# A helical minibinder against fusaric acid biosynthesis protein 2

The starting design was a 64-residue minibinder that laid two of its three helices against fusaric acid biosynthesis protein 2 from *Gibberella moniliformis*.

Target sequence: MASELKEYLVIIPDLPDVLAKRQVLLKPHNQDAAPLVKAGRVPFFGSTLAHHSAEGQQVAENGTVMIIKAESEEEIKEIIRKDIFTIEGVWDFGRLSIWPFKSK

Starting binder: SPNLTRQERIFVRAAMEVLRRMQRRGASAAEIQRVVDVIRELSANSPDLKEVVEARIRAFYASQ

Here is the predicted structure of the unmutated complex.
């Protein structure tokens, strides 16, 4: 019962002009996400970029892509809705995209 | 005012915007303190930035 998780591809774009806010909130966000990651429920995460940046320049992050293991799409919406990135206006919840996923 | 770079001024503005939004939405004192601790950590190695940040944090708590 407790191991009936399914994979979902989760794409959530950032709101405009949030790079500084993202910097402030990243550690709190990662601290809150750590139990899920340690439990193997977020086997992949990364950022989308507006463009690639030269080495040493600010990374132009504009969104997040994750694979999340969850019981349902509704559970994923709640995970994302409660995240400090959503609450404090880094993630654009209205453009959240969730897709059933099969890792190859 | 202290000699902050443009990036440091952007950081201070974003940091204080976050704290004010947390306060308005009723975040707990513990949740706010966690973010204050991160703001302090990020500013610790620049004396001018640290001075500005501490003054802004002091004003934030005094306004409650």
């Amino acid at each position: 019962m407790a191991s009936e998780l399914k994979e979902y591809l989760v794409i959530i774009p950032d709101l405009p002009d949030v790079l500084a806010k993202r910097q402030v909130l990243l550690k709190p966000h990662n601290q809150d996400a750590a139990p899920l990651v340690k439990a193997g429920r977020v086997p992949f995460f990364g950022s989308t970029l507006a463009h690639h940046s030269a080495e040493g320049q600010q990374v132009a992050e504009n969104g997040t892509v994750m694979i999340i293991k969850a019981e349902s799409e509704e559970e994923i919406k709640e995970i994302i809705r409660k995240d400090i990135f959503t609450i404090e206006g880094v993630w654009d919840f209205g453009r959240l995209s969730i897709w059933p996923f099969k890792s190859k | 005012s202290p000699n902050l770079t443009r990036q440091e001024r952007i950081f201070v503005r974003a940091a204080m915007e976050v704290l004010r939004r947390m306060q308005r939405r009723g975040a707990s004192a513990a949740e706010i303190q966690r973010v204050v601790d991160v703001i302090r950590e990020l500013s610790a190695n620049s004396p001018d930035l640290k001075e500005v940040v501490e003054a802004r944090i002091r004003a934030f708590y005094a306004s409650q």

On binder helix 1, Phe11, Ala14 and Val18 rested against target Ala20, Lys21, Val24 and Leu25. Glu17 paired with target Lys21, while Arg21 and Arg25 reached target Ile87 and Glu88. On helix 2, Val38, Ile39 and Leu42 covered target Gln23, Val24, Lys27 and Pro28, flanked by salt bridges from Arg34 to target Asp32 and from Glu41 to target Lys27.

All structures and outcomes here are model predictions, not experimental measurements. Each step was compared with the parent sequence, the best design up to that point. Residues belong to the binder unless marked as the target's.

## The face around target Gln23, Val24 and Lys27

Step 1, Phe11Leu, gave a better predicted binder. Phenylalanine had touched target Val24, whereas leucine lay against target Gln23, and Arg34 gained packing with target Gln31. The smaller, more flexible side chain may have fitted this helical surface more easily. Leu11 entered the parent sequence.

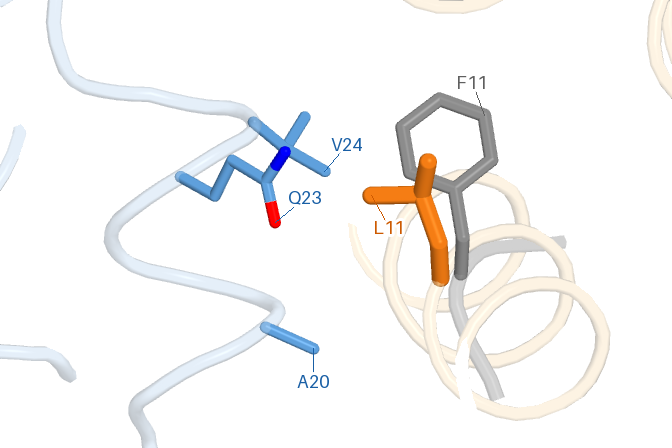
Phe11Leu beside target Ala20, Gln23 and Val24, with the old side chain gray, the new one orange and target residues blue. Dashes in these pictures mark polar contacts in a single prediction; a bond that most other predictions lack is treated as absent in the text.

In step 2, Ala15Val/Glu41Gln was predicted to diminish binding greatly and was dropped. Val15 pressed on target Val24, which alanine had only grazed, and Gln41 replaced the salt bridge to target Lys27 with a hydrogen bond. Leu11 and Arg34 lost their contacts with target Gln23 and Gln31, respectively. The added bulk, the lost charge pairing or both could have been responsible.

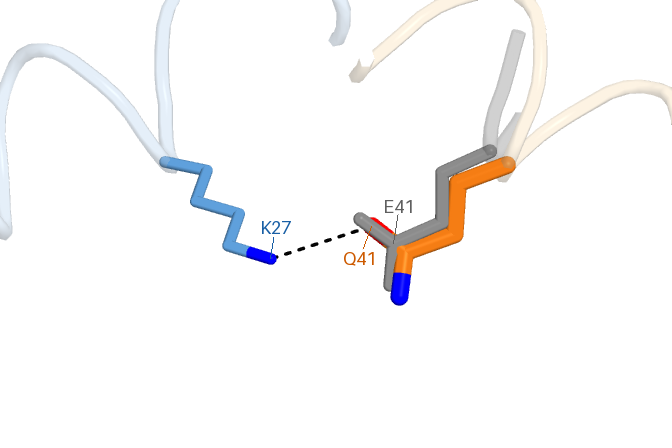
Glu41Gln beside target Lys27.

## Early helix 1 and positions outside the interface

Ala59Gly, in step 3, left predicted binding about the same and was not kept. Neither residue at this helix 3 position made steady contact with the target, although a few contacts elsewhere lapsed.

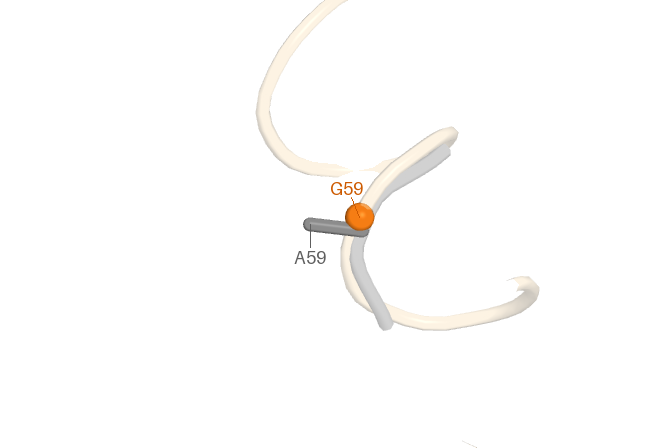
Ala59Gly, with no target residue near enough to draw.

Step 4 combined Leu11Phe/Ala44Arg/Ala59Glu and produced a poorer predicted binder, so the parent sequence stood. Phe11 returned to target Val24, Arg34 lost its packing with target Gln31, and the new charged residues formed no lasting target contacts. The result agreed with step 1, though the charges may also have contributed.

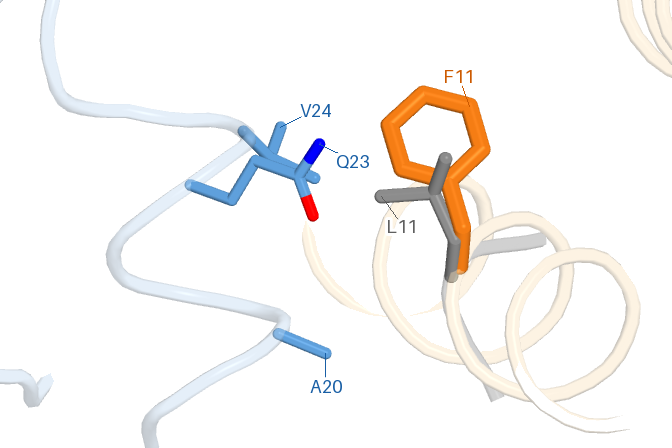
Leu11Phe near target Ala20, Gln23 and Val24.

With Leu11Phe/Ser43Ala in step 5, predicted binding hardly moved, and the pair was not adopted. Position 11 again traded target Gln23 for Val24, while position 43 stayed off the interface. Alanine favors helices and might have offset a cost of phenylalanine, but the contacts did not explain the result.

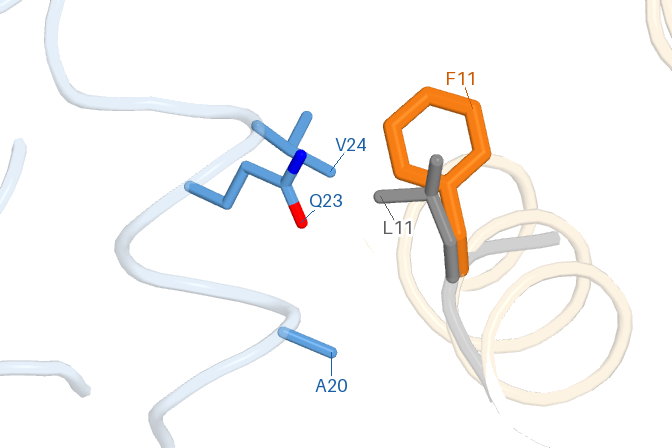
Leu11Phe with target Ala20, Gln23 and Val24.

Step 6, Ile10Val, made no appreciable difference to predicted binding. Both side chains merely brushed target Ala20, suggesting that one methyl group mattered little at this edge. Ile10 remained.

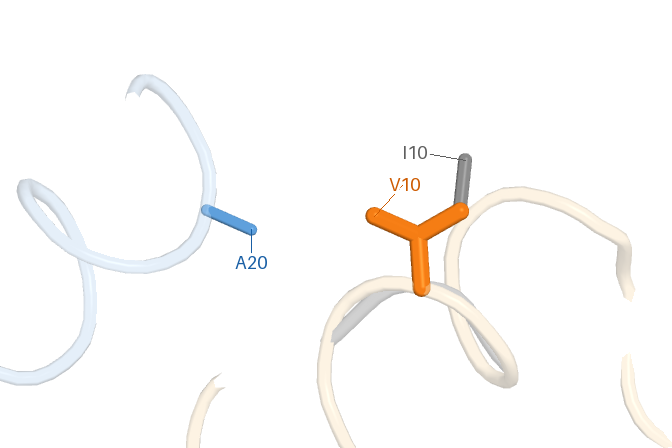
Ile10Val next to target Ala20.

## The central patch and the approach to target Glu88

Gln7Thr/Met22Lys/Arg25Tyr made a far poorer predicted binder in step 7 and was discarded. Gln7 and Met22 had been marginal contacts, but Arg25 had lain against target Ile87 and paired with target Glu88. Tyrosine could not supply that charge, which was one plausible cause. However, the variant could not be placed confidently on the target, and no single change was isolated.

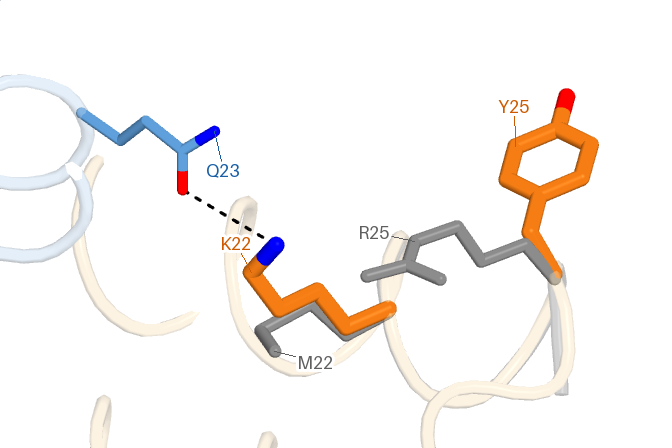
Arg25Tyr and Met22Lys with target Gln23, the old binder superimposed on the new pose.

Step 8, Val18Tyr/Arg21Gln, was predicted to diminish binding sharply. Val18 had nestled against target Lys21 and Leu25, while Arg21 had bonded to the backbone of target Ile87 and formed a salt bridge with target Glu88. No reliable pose emerged, perhaps because the ring crowded the patch or because glutamine lacked arginine's reach and charge. Neither change was kept.

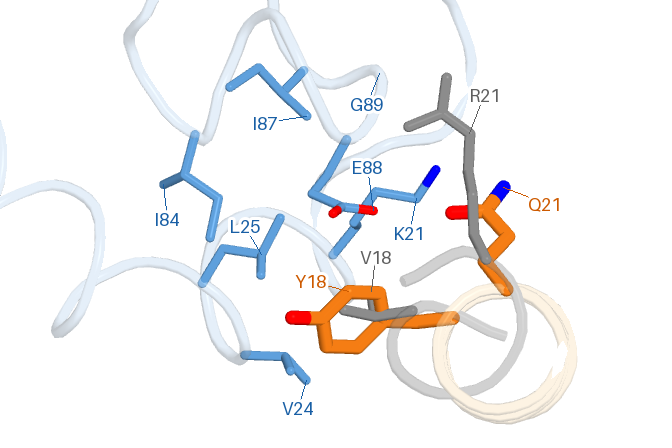
Val18Tyr/Arg21Gln among target Lys21, Val24, Leu25, Ile87 and Glu88.

In step 9, Ala14Trp/Val38Leu gave a much poorer predicted binder and was set aside. Ala14 had sat against target Ala20, and Val38 against target Lys27 and Pro28. Enlarging either could have held the helices away from the target, though the new arrangement was too uncertain to show this.

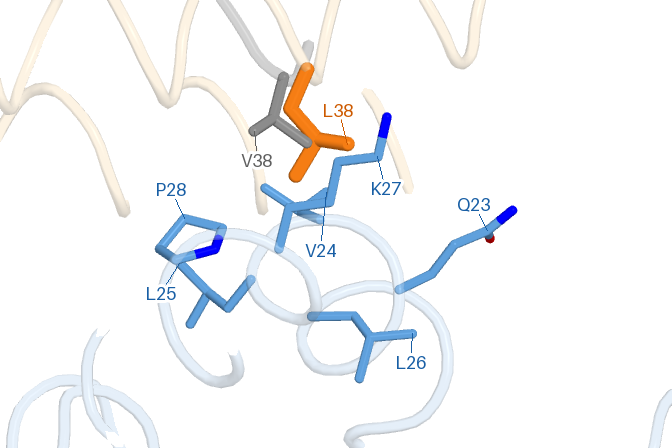
Val38Leu beside the target stretch from Gln23 to Pro28.

## Position 11 and the loop after helix 2

Leu11Phe/Asn45Asp, in step 10, was predicted to diminish binding and was not retained. Position 11 shifted from target Gln23 to Val24, and Arg25 lost its hold on target Ile87 and Glu88. Loop position 45 had no steady target contact before or after.

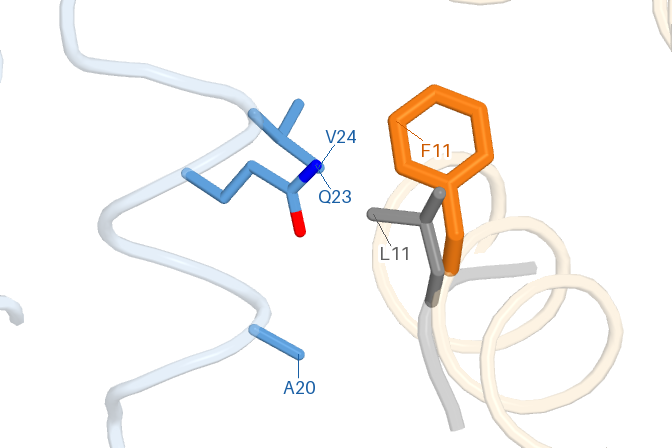
Leu11Phe alongside target Ala20, Gln23 and Val24.

Step 11, Asn45Asp/Ala59Gly, yielded a slightly better predicted binder, and both changes joined the parent sequence. Neither position engaged the target, so contacts offered no explanation. Because Ala59Gly alone had been neutral, the small gain may have come from Asp45 or from the combination.

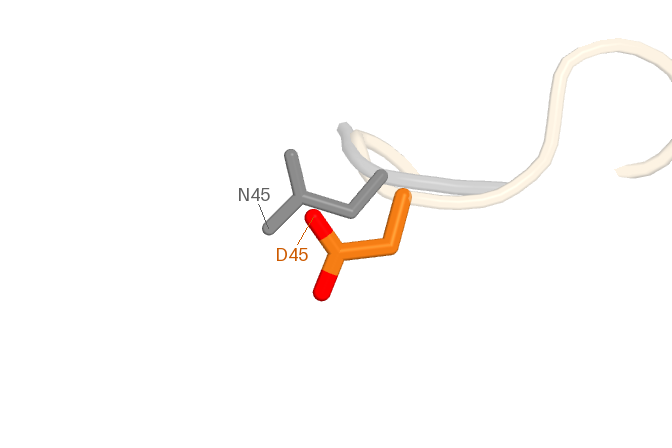
Asn45Asp, with no target residue within drawing distance.

## Side chains facing target Leu25, Pro28 and Glu88

Val18Asp alone, in step 12, was predicted to diminish binding severely. Valine had covered target Leu25 and touched target Lys21, whereas the aspartate variant had no dependable pose. Burying a carboxylate on this largely nonpolar patch probably cost more than the nearby lysine could repay. Val18 stayed.

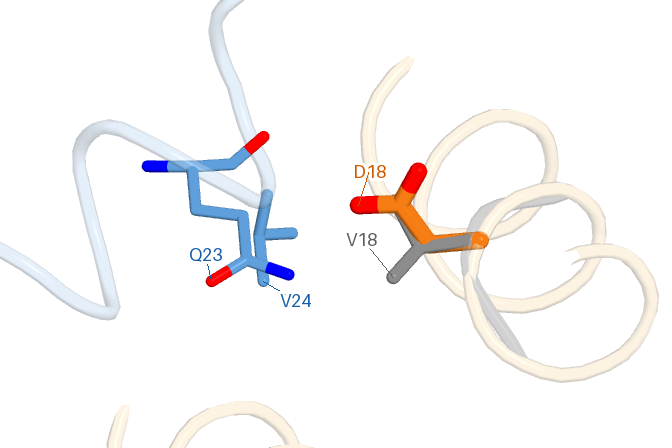
Val18Asp with target Gln23 and Val24, the old binder overlaid on the new pose.

Step 13, Arg21Asn/Met22His, was predicted to boost binding and was carried forward. Asn21 gave up arginine's bonds to target Ile87 and Glu88, but His22 packed against and hydrogen-bonded to that glutamate, which methionine had scarcely reached. Glu17 also paired with target Lys21, and Val18 and Leu42 gained contact with target Val24. Target Glu88 could apparently be engaged from either position.

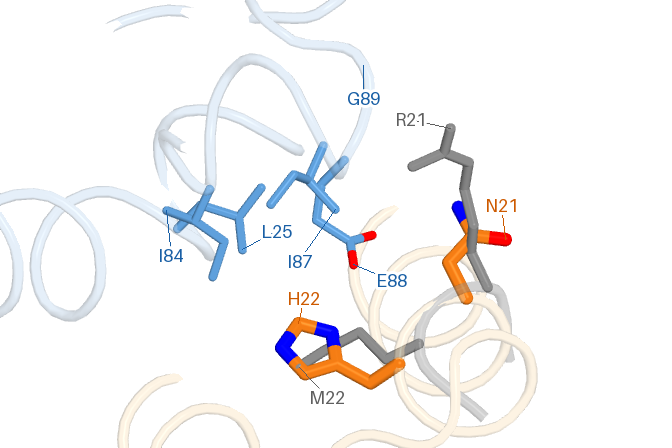
Arg21Asn/Met22His near target Leu25, Ile84, Ile87 and Glu88.

His22Trp/Leu42His produced a far poorer predicted binder in step 14 and was rejected. His22 had bonded to target Glu88, and Leu42 had covered target Gln23 and Val24. Tryptophan may have been too large, or histidine too polar for leucine's site, but there was no trustworthy complex to examine.

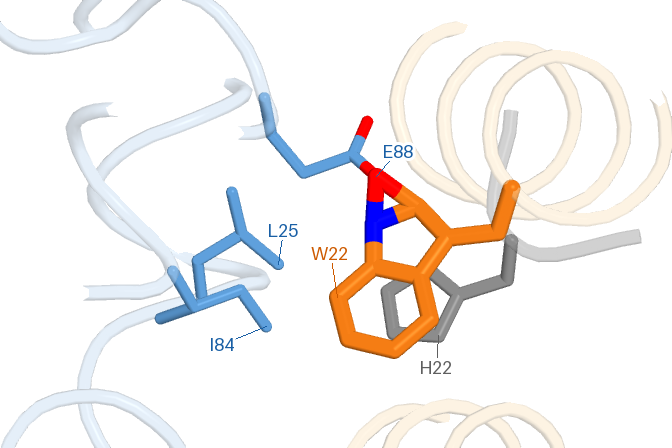
His22Trp beside target Leu25, Ile84 and Glu88.

In step 15, Asn21Arg/His22Met/Val38Ala gave a better predicted binder, which became the parent sequence. Arg21 recovered its bonds to target Ile87 and Glu88 as position 22 lost its hydrogen bond. Ala38 touched only target Pro28, where valine had also met target Val24 and Lys27. Meanwhile, Leu11 and Ala15 settled against target Gln23 and Val24, and Arg34 bonded to the backbone of target Pro28.

This sequence differed from that of step 11 only by Val38Ala, so its advantage over that design belonged to alanine. The smaller side chain plausibly let the helices seat more closely.

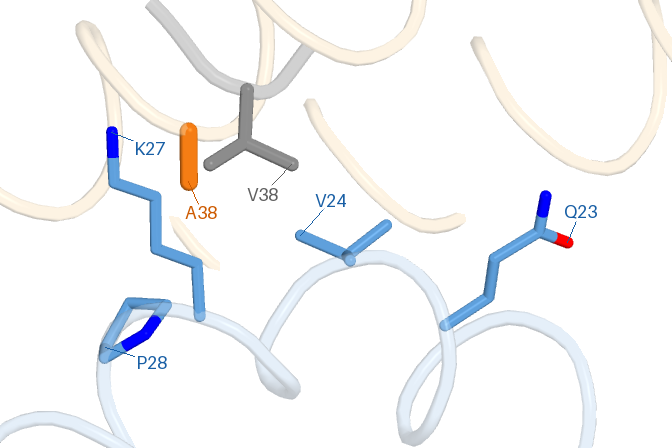
Val38Ala facing target Gln23, Val24, Lys27 and Pro28.

## Helix 2 near target Gln31 and Asp32

Step 16, Arg21His/Arg34Lys/Val35Lys, was predicted to diminish binding greatly and was dropped. No confident placement was found. Histidine lacked Arg21's reach toward target Ile87 and Glu88, and lysine offered fewer hydrogen-bonding options than Arg34 had for target Pro28, Gln31 and Asp32. Lys35 also put a charge where valine had met target Leu25. Any of these could have contributed.

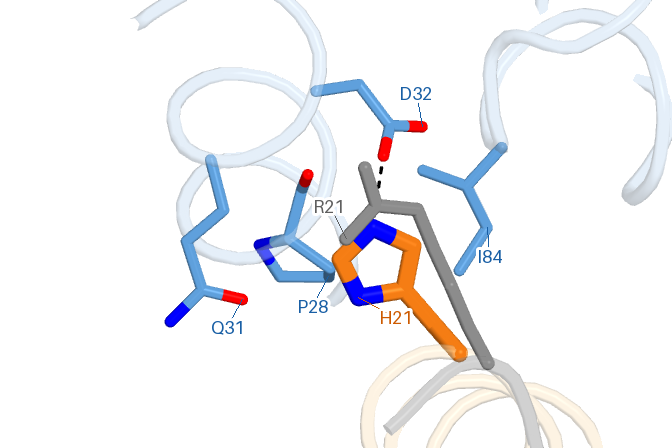
Arg21His with target Pro28, Gln31, Asp32 and Ile84, the old binder superimposed on the new pose.

Arg34Thr/Val35Phe/Glu41Tyr, in step 17, made a much poorer predicted binder and was not kept. Thr34 only skimmed target Gln31, and Tyr41 hardly met target Lys27, so the salt bridges to target Asp32 and Lys27 were gone. Phe35 spread across target Val24 and Leu25, but the added packing apparently did not make up for the lost polar contacts.

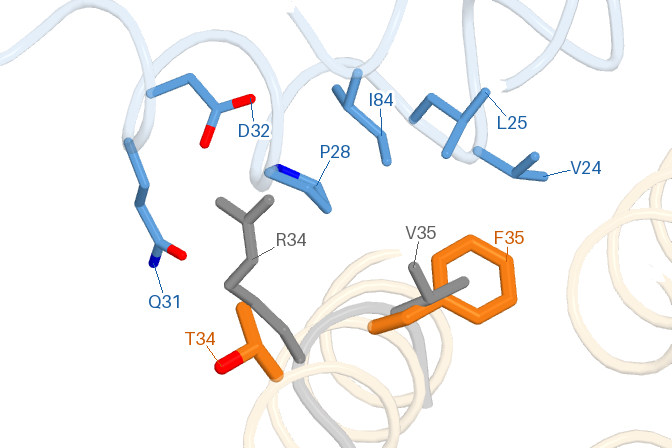
Arg34Thr and Val35Phe near target Val24, Leu25, Pro28, Gln31 and Asp32.

## The interface as a whole

The best design was that of step 15. It carried Phe11Leu/Val38Ala/Asn45Asp/Ala59Gly and was a far better predicted binder than the start, with a confidently modelled interface.

Final binder: SPNLTRQERILVRAAMEVLRRMQRRGASAAEIQRVVDAIRELSADSPDLKEVVEARIRGFYASQ

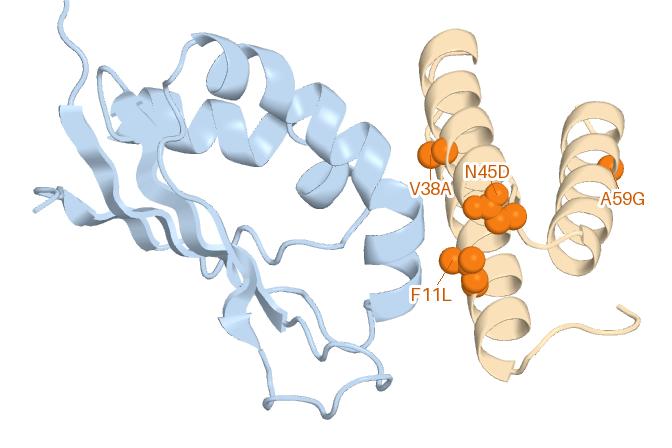
The final complex, with the target pale blue, the binder pale orange and side chains that differ from the start as orange spheres.

The predictions favored compact nonpolar side chains along the target helix from Ala20 to Pro28. The clearest preferences were leucine over phenylalanine at binder position 11, valine over aspartate at 18 and alanine over valine at 38. Ala14, Ala15, Val35, Ile39 and Leu42 completed that surface.

Around it, the favored design matched the target's charges: Arg21 and Arg25 with target Glu88, Arg34 with target Asp32, and Glu41 with target Lys27. These positions were changed only in combinations, and Asn21 with His22 offered another way to engage target Glu88. Changes confined to positions off the interface mattered little. The predictions argued against placing charge in the nonpolar center and, on the evidence of combined changes, against enlarging its small residues or removing flanking salt bridges without a replacement contact.